# Side-chain changes in an antibody Fv modeled against ribosomal protein bS16

The target is bacterial small ribosomal subunit protein bS16: MLRIRLRRMGSNHKPYYRIVVSDSRRTPSGSFVDAIGTYDPRKDPARVNLDVEKALDWMRKGAHPSETVRSLIGKARAAQPGPSVGTLAQAAPVGTAPEQPDPPVEAAT

The starting Fv, numbered sequentially along each chain, is: VH: EVQLEESGGGLVTPGGSLRLSCAASGYTDDYYTMSWVRQTPEKRLEWVAFIIPQIGFTSYPDTVKGRFTISRDDAKNTLYLQMSSLQSEDTAMYYCTRNHGPTMEYWGRGTTLTVSS VL: QAVVTQESALTTSPGETVTLTCRSSTGAITDSHDVNWVQEKPDHLFTGLIGAIDYRIAGVPVRFSGSLIGGKAALTITGAQTEDEAIYFCALVGSRSVVFGGGTKLTVL

Co-folded model of the target and the binder:
Amino acid sequence: MLRIRLRRMGSNHKPYYRIVVSDSRRTPSGSFVDAIGTYDPRKDPARVNLDVEKALDWMRKGAHPSETVRSLIGKARAAQPGPSVGTLAQAAPVGTAPEQPDPPVEAAT
Amino acid sequence: EVQLEESGGGLVTPGGSLRLSCAASGYTDDYYTMSWVRQTPEKRLEWVAFIIPQIGFTSYPDTVKGRFTISRDDAKNTLYLQMSSLQSEDTAMYYCTRNHGPTMEYWGRGTTLTVSS
Amino acid sequence: QAVVTQESALTTSPGETVTLTCRSSTGAITDSHDVNWVQEKPDHLFTGLIGAIDYRIAGVPVRFSGSLIGGKAALTITGAQTEDEAIYFCALVGSRSVVFGGGTKLTVL
Repeated sequence: MLRIRLRRMGSNHKPYYRIVVSDSRRTPSGSFVDAIGTYDPRKDPARVNLDVEKALDWMRKGAHPSETVRSLIGKARAAQPGPSVGTLAQAAPVGTAPEQPDPPVEAAT
Repeated sequence: EVQLEESGGGLVTPGGSLRLSCAASGYTDDYYTMSWVRQTPEKRLEWVAFIIPQIGFTSYPDTVKGRFTISRDDAKNTLYLQMSSLQSEDTAMYYCTRNHGPTMEYWGRGTTLTVSS
Repeated sequence: QAVVTQESALTTSPGETVTLTCRSSTGAITDSHDVNWVQEKPDHLFTGLIGAIDYRIAGVPVRFSGSLIGGKAALTITGAQTEDEAIYFCALVGSRSVVFGGGTKLTVL
């Protein structure tokens, strides 16, 4: 059970976070599988440094992002350059409605 | 155990449209990637779409981008492939797959699409 | 564009060890890549065996193993059996794409 979540950085009590992949069955302290970015909510605007490609790869493999991390990933994807073919498809799923009428249908073979 | 059953294949003329369906059963995790993969008459496997269910991210190779759309109905546990502007090169057996972690472990038995004039 | 290359055919005998390889035209396959091995048996019966280069799915016989050898992904069958006669595909899996090799027909005589 892999999760993507925020991990507090250091001991100085500033709200500054690492974005990490961890196994929820492991001990909470110091045990994570990968680090994919940082989040500083104290900045204006908040500073997010997120490796979108790593995030997609971990989620493709079944890692579950927390609600906050899911939001950060969405914002990071939206901030990527617009005309890129792969990026555009992920940001706004184009014809996602499964209720589209059936096309002209052929005989089943 | 996961079982996948494709349907909706058939014979279509070039330029036509068709929607494939994949019904999933025995499903206990909804976080793993699902895909459509086709096997051509030459026995080559070609990935045609996948969806990352946690965020609805979809991806396609250039050969089908803009013509094919993958989607999922979570309530029905059903994966779809909407295909348009079909060409003879799209003739293949189409498989639905579901990952176990990093592995495309589960495959259906396939549904045949023939695009011929 | 990436091309994934496999041996077109290999012949082995029951009890022998055989290794199938998978190479990428874009460079060496490393621990950072994700490689799947998929088995096709007669009547279009496909099953995933290994992902992430060396992760064997539960229920897959232990005689199947995945590894990296000299910049290639490898599937090794230690002590091949007659039921292992099949077509084996490798796939190079990225965050946004999947590329299959041409498949290796394994004959067990």

All structures and effects on binding described here are computed, and none has been tested by experiment.

1. Changing VH Ile55 to Tyr is predicted to impair binding severely. In the starting design, this CDR-H2 isoleucine rests against target Met59 and Arg70. The mutant cannot be placed reliably on the target, so its contacts are unknown, but a long aromatic ring may fit poorly where a compact aliphatic group sat. The starting design remains the current lead.

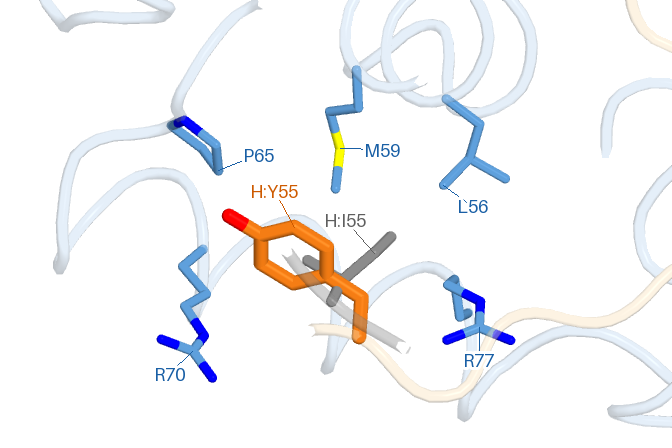
VH Ile55 to Tyr near target Met59 and Arg70, with the old side chain in gray, the new one in orange and target residues in blue. These views use one predicted model apiece and draw its polar contacts as dashes; the text follows the consensus of the predictions, so the two can differ.

2. Together, VH Phe57 to Tyr and VL Ser95 to Lys give a much poorer predicted binder. Phe57, in CDR-H2, lies against target Leu56 and Arg77, while Ser95, in CDR-L3, hydrogen-bonds to target Glu53 and touches Asp57. Lysine might seem suited to these acidic neighbors, yet the mutant has no dependable binding geometry. Neither change can be blamed separately, and both are dropped.

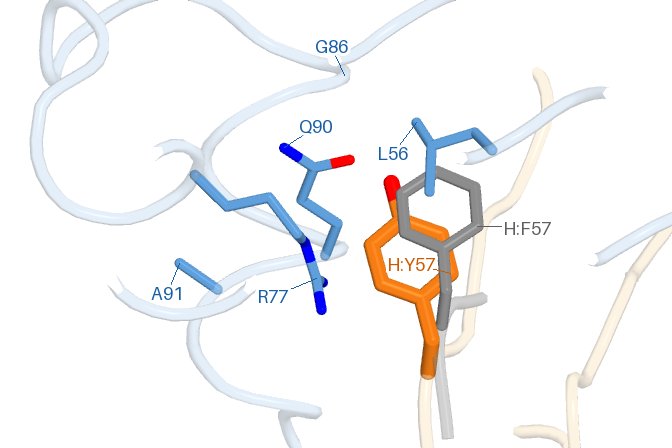
VH Phe57 to Tyr, overlaid on the earlier pose beside target Leu56 and Arg77.

3. The mutant with VL Ser95 to Asp ranks far worse than the current lead. Its position on the target is uncertain. The change puts a carboxylate where serine met target Glu53 and Asp57, so charge repulsion is a plausible cause, perhaps compounded by the larger side chain.

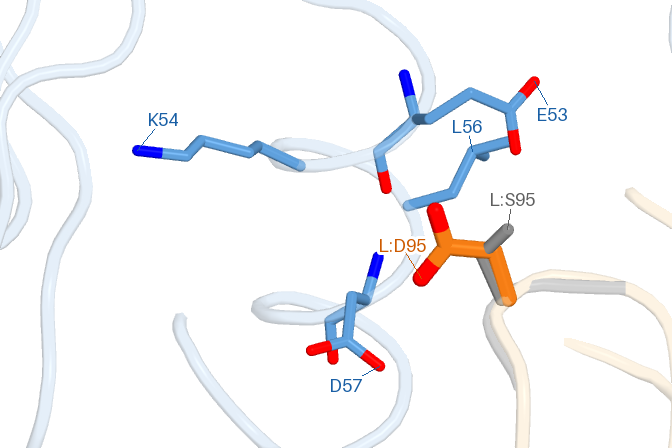
VL Ser95 to Asp, overlaid on the earlier pose near target Glu53 and Asp57.

4. VH Thr33 to Trp is computed to be highly unfavorable. This CDR-H1 threonine touches target Arg60 and hydrogen-bonds to its backbone. No trustworthy complex emerges with tryptophan, whose indole is probably too bulky for a spot so close to the target's main chain.

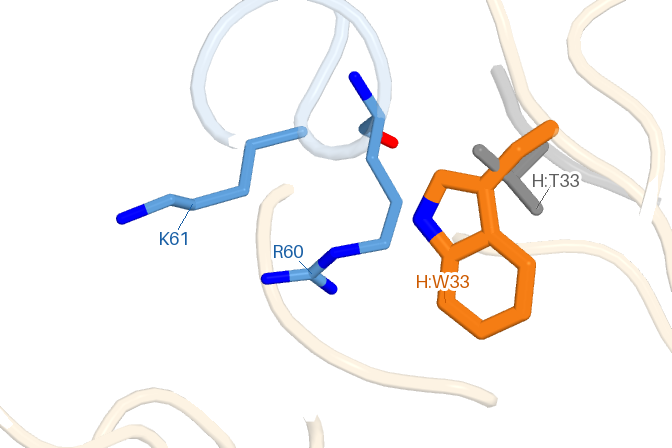
VH Thr33 to Trp, superimposed on the earlier pose with target Arg60 and Lys61.

5. VL Asp34 to Asn is predicted to improve binding greatly. The CDR-L1 aspartate forms a salt bridge with target Arg60, whereas asparagine hydrogen-bonds to that residue's backbone. The Fv also shifts: VH Tyr31 gains contact with target Met59 and Pro65, and VH Gln54 with Arg70, while VH Thr33 and Ile52 draw away from Arg60, costing Thr33 its hydrogen bond. An amide can donate a hydrogen bond to a backbone carbonyl, as a carboxylate cannot, and this may favor the new arrangement. The mutant becomes the current lead.

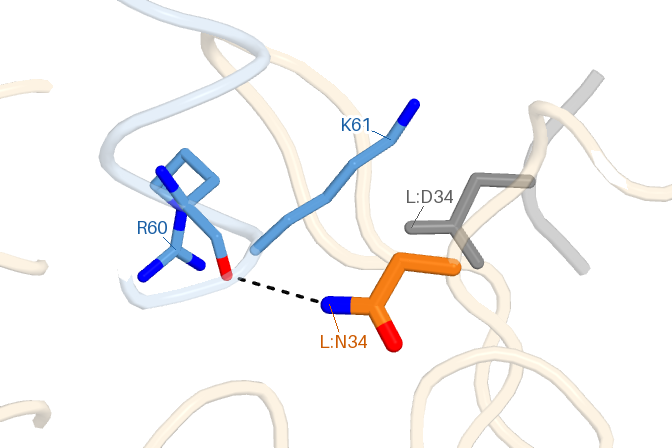
VL Asp34 to Asn beside target Arg60 and Lys61.

6. With VH Gly101 to Trp, the design ranks far worse. The CDR-H3 glycine only grazes target Arg60, Lys61 and Gly62, and the mutant's placement is unresolved. Sparse contact need not mean spare room: the loop may depend on glycine's small size or backbone flexibility.

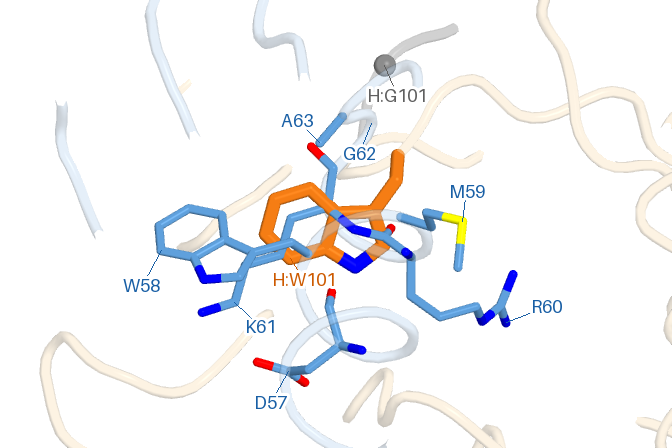
VH Gly101 to Trp, overlaid on the earlier pose near target Arg60, Lys61 and Gly62.

7. Combining VH Ile55 to Val with VL Asn34 to Ser is predicted to be very damaging. In the current lead, Ile55 meets target Met59 and Arg70 and makes a backbone hydrogen bond to Arg77, while Asn34 bonds to the target Arg60 backbone. Both replacements are shorter and might fall short of their partners, but the modeled complex is too uncertain to show this, and the two effects cannot be separated.

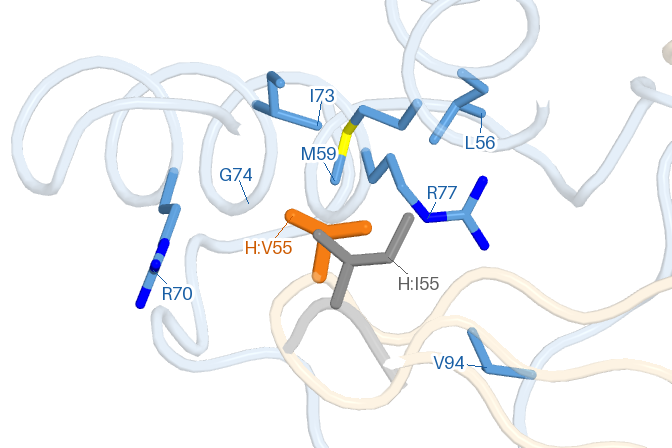
VH Ile55 to Val among target residues including Met59, Arg70 and Arg77.

8. VH Pro102 to Asp yields a much poorer predicted binder. The proline, in CDR-H3, sits against target Lys61. Although aspartate could in principle pair with lysine, no reliable arrangement is found. The ring's nonpolar surface, or its restraint on the loop, may matter more than a complementary charge.

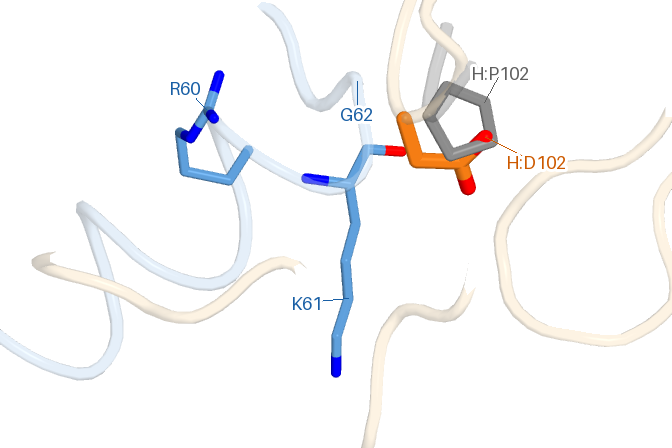
VH Pro102 to Asp, superimposed on the earlier pose with target Arg60, Lys61 and Gly62.

9. Changing VL Arg96 to Val is predicted to impair binding. This CDR-L3 arginine lies along target Glu53 and Leu56 and forms a salt bridge with Glu53. Valine merely brushes Leu56, and as the Fv shifts, VL Ser95 also loses its hydrogen bond to Glu53. The position appears to need arginine's reach, its positive charge or both, so Arg96 stays.

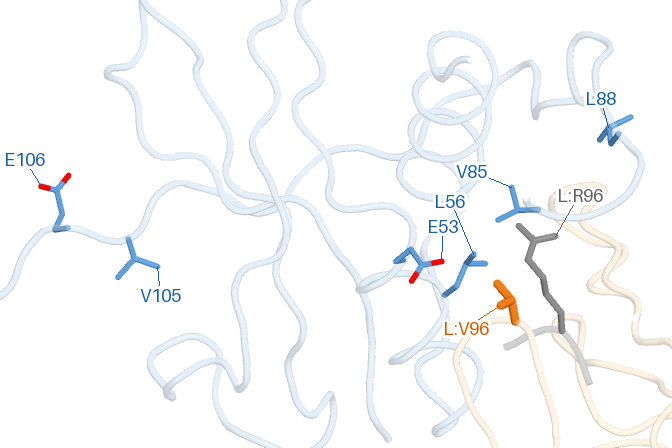
VL Arg96 to Val near target Glu53 and Leu56.

10. VH Ile52 to Pro is computed to be strongly unfavorable. In the current lead, this isoleucine has only marginal contact with target Leu56, Met59 and Arg60, so lost contacts hardly explain the result. The mutant has no well-defined position on the target. Proline may distort CDR-H2, which also carries Ile55 and Phe57.

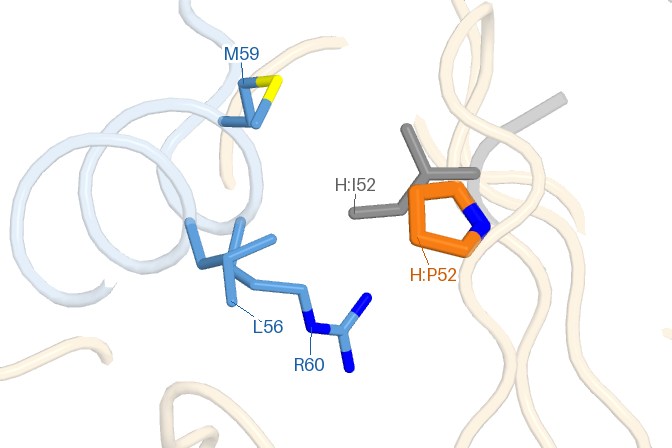
VH Ile52 to Pro, overlaid on the earlier pose with target Leu56, Met59 and Arg60.

11. The VL Ser95 to His mutant ranks far worse. Serine here hydrogen-bonds to target Glu53 and nestles against Leu56 and Asp57, whereas the histidine mutant cannot be docked with any certainty. Taken with the aspartate and lysine mutants, this suggests little room for a larger side chain, whatever its charge.

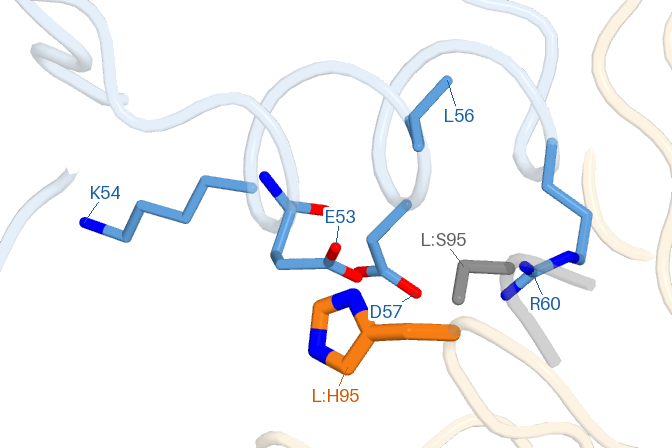
VL Ser95 to His near target Glu53, Leu56 and Asp57.

12. VL Gly94 to Ser is predicted to be severely damaging. The backbone hydrogen bond from this CDR-L3 position to target Arg60 survives, and in the shifted complex VL Ser95 even gains a backbone hydrogen bond to target Asp57. The contacts therefore do not explain the outcome. One possibility is that the loop prefers a conformation most accessible to glycine.

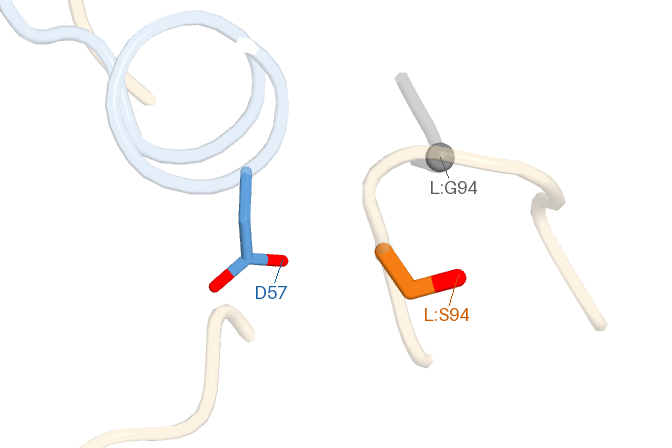
VL Gly94 to Ser beside target Asp57.

13. VL Ser95 to Ala gives a better predicted binder. Alanine gives up the hydrogen bond to target Glu53 but keeps the contacts with Leu56 and Asp57 as the Fv readjusts. A methyl group seems sufficient for this tight spot, and the hydrogen bond may have added little. The mutant, which also carries VL Asn34, becomes the current lead.

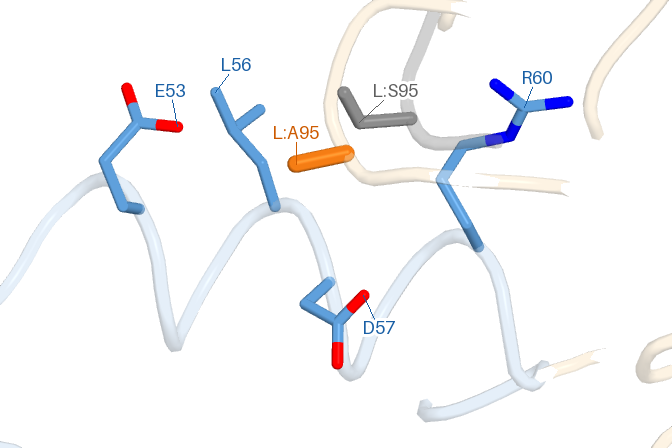
VL Ser95 to Ala with target Glu53, Leu56, Asp57 and Arg60.

14. The pair VH Tyr31 to Phe and VH Thr33 to Ile is predicted to be advantageous. Phe31 lacks tyrosine's hydrogen bond to the target Met59 backbone and its contact with Ala63, but keeps Met59, His64 and Pro65 and adds Arg70. Ile33 settles against target Arg60, which threonine had scarcely reached. As the Fv moves, VH Ile55 meets target Ile73, and VH Asp30 gains a backbone hydrogen bond to target Arg70 while approaching the like-charged Glu67. VH Gln54 loses contact with target Arg70, and VL Gly94 loses its bond to Arg60. Better nonpolar packing may outweigh the losses, though neither CDR-H1 change can be credited alone. Both enter the current lead.

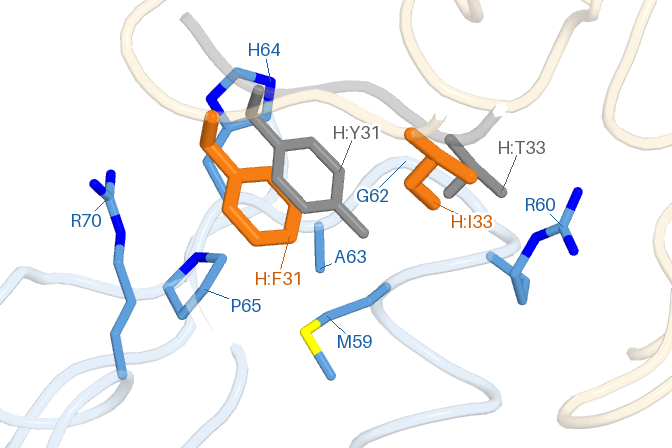
VH Tyr31 to Phe and VH Thr33 to Ile near target Met59, Arg60, His64, Pro65 and Arg70.

15. With VH Phe31 to Ile, the design ranks worse. Isoleucine still touches target His64 and Arg70 but no longer reaches Met59 or Pro65. The Fv shifts, and VH Asp30 loses its backbone hydrogen bond to target Arg70, along with its proximity to Glu67. A broad ring appears to span this patch better than a branched side chain, so Phe31 is retained.

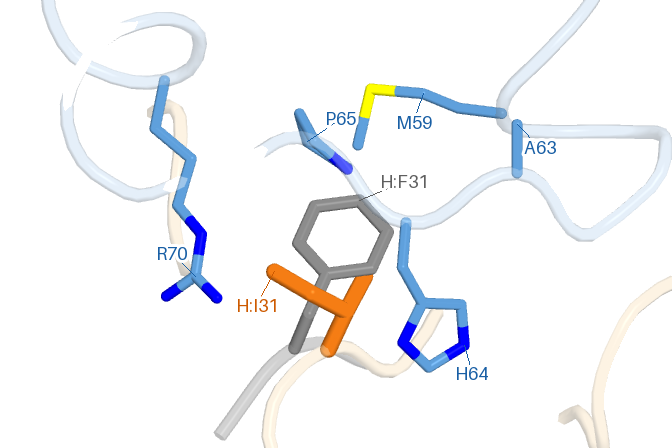
VH Phe31 to Ile among target Met59, His64, Pro65 and Arg70.

16. Reverting VL Ala95 to Ser is predicted to be tolerated, leaving the ranking about the same. Serine restores the hydrogen bond to target Glu53 and keeps the contacts with Leu56 and Asp57, while a shift lets VH Asp30 hydrogen-bond to target His64. Alanine's earlier advantage thus seems to depend on the surrounding design, and small size looks like the more consistent requirement. The current lead keeps alanine.

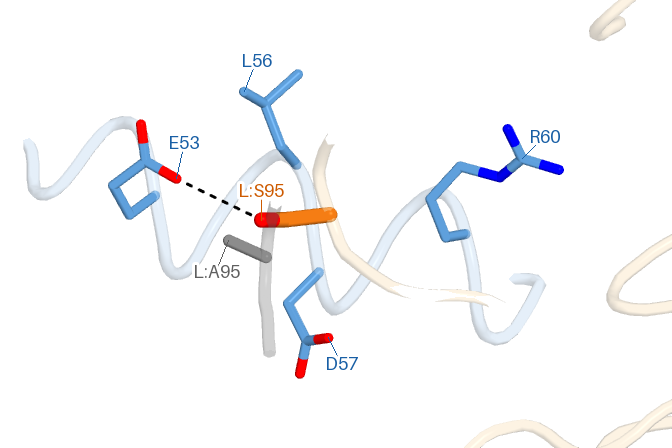
VL Ala95 to Ser with target Glu53, Leu56, Asp57 and Arg60.

The best design overall is mutant 14, which carries VH Phe31 and Ile33 with VL Asn34 and Ala95. It ranks far better than the starting Fv, and its interface is modeled with confidence. Its sequence is: VH: EVQLEESGGGLVTPGGSLRLSCAASGYTDDFYIMSWVRQTPEKRLEWVAFIIPQIGFTSYPDTVKGRFTISRDDAKNTLYLQMSSLQSEDTAMYYCTRNHGPTMEYWGRGTTLTVSS VL: QAVVTQESALTTSPGETVTLTCRSSTGAITDSHNVNWVQEKPDHLFTGLIGAIDYRIAGVPVRFSGSLIGGKAALTITGAQTEDEAIYFCALVGARSVVFGGGTKLTVL

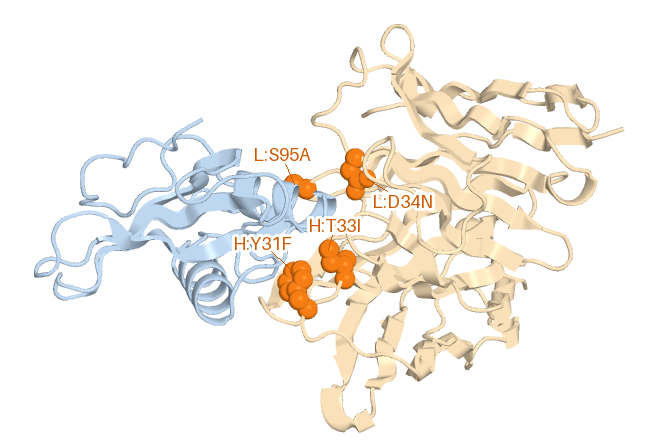
The final complex, with the target in pale blue, the Fv in pale orange and side chains that differ from the start as orange spheres.

For this target, the predictions favor close nonpolar packing supported by a few well-placed polar groups. Target Arg60 is central: VH Ile33, VH Phe50 and VL Val93 surround it, and its backbone bonds to VL Asn34, where a neutral amide is preferred to an acid. The patch formed by target Met59, His64, Pro65 and Arg70 suits an aromatic ring at VH 31, with VH Asp30 forming a salt bridge to Arg70 nearby. VH Ile55 supplies an aliphatic group against target Met59, Arg70 and Ile73, and VH Phe57 covers Leu56 and Arg77. Near target Glu53, Leu56 and Asp57, the models favor alanine or serine at VL 95 and a long, positively charged arginine at VL 96.

The predictions argue against tryptophan at VH 33 or 101, tyrosine at VH 55, proline at VH 52 and larger side chains at VL 95. They also favor leaving VL Gly94 and VH Pro102 in place, probably to preserve loop shape. An extra hydrogen bond or an opposite charge does not by itself make a better predicted binder.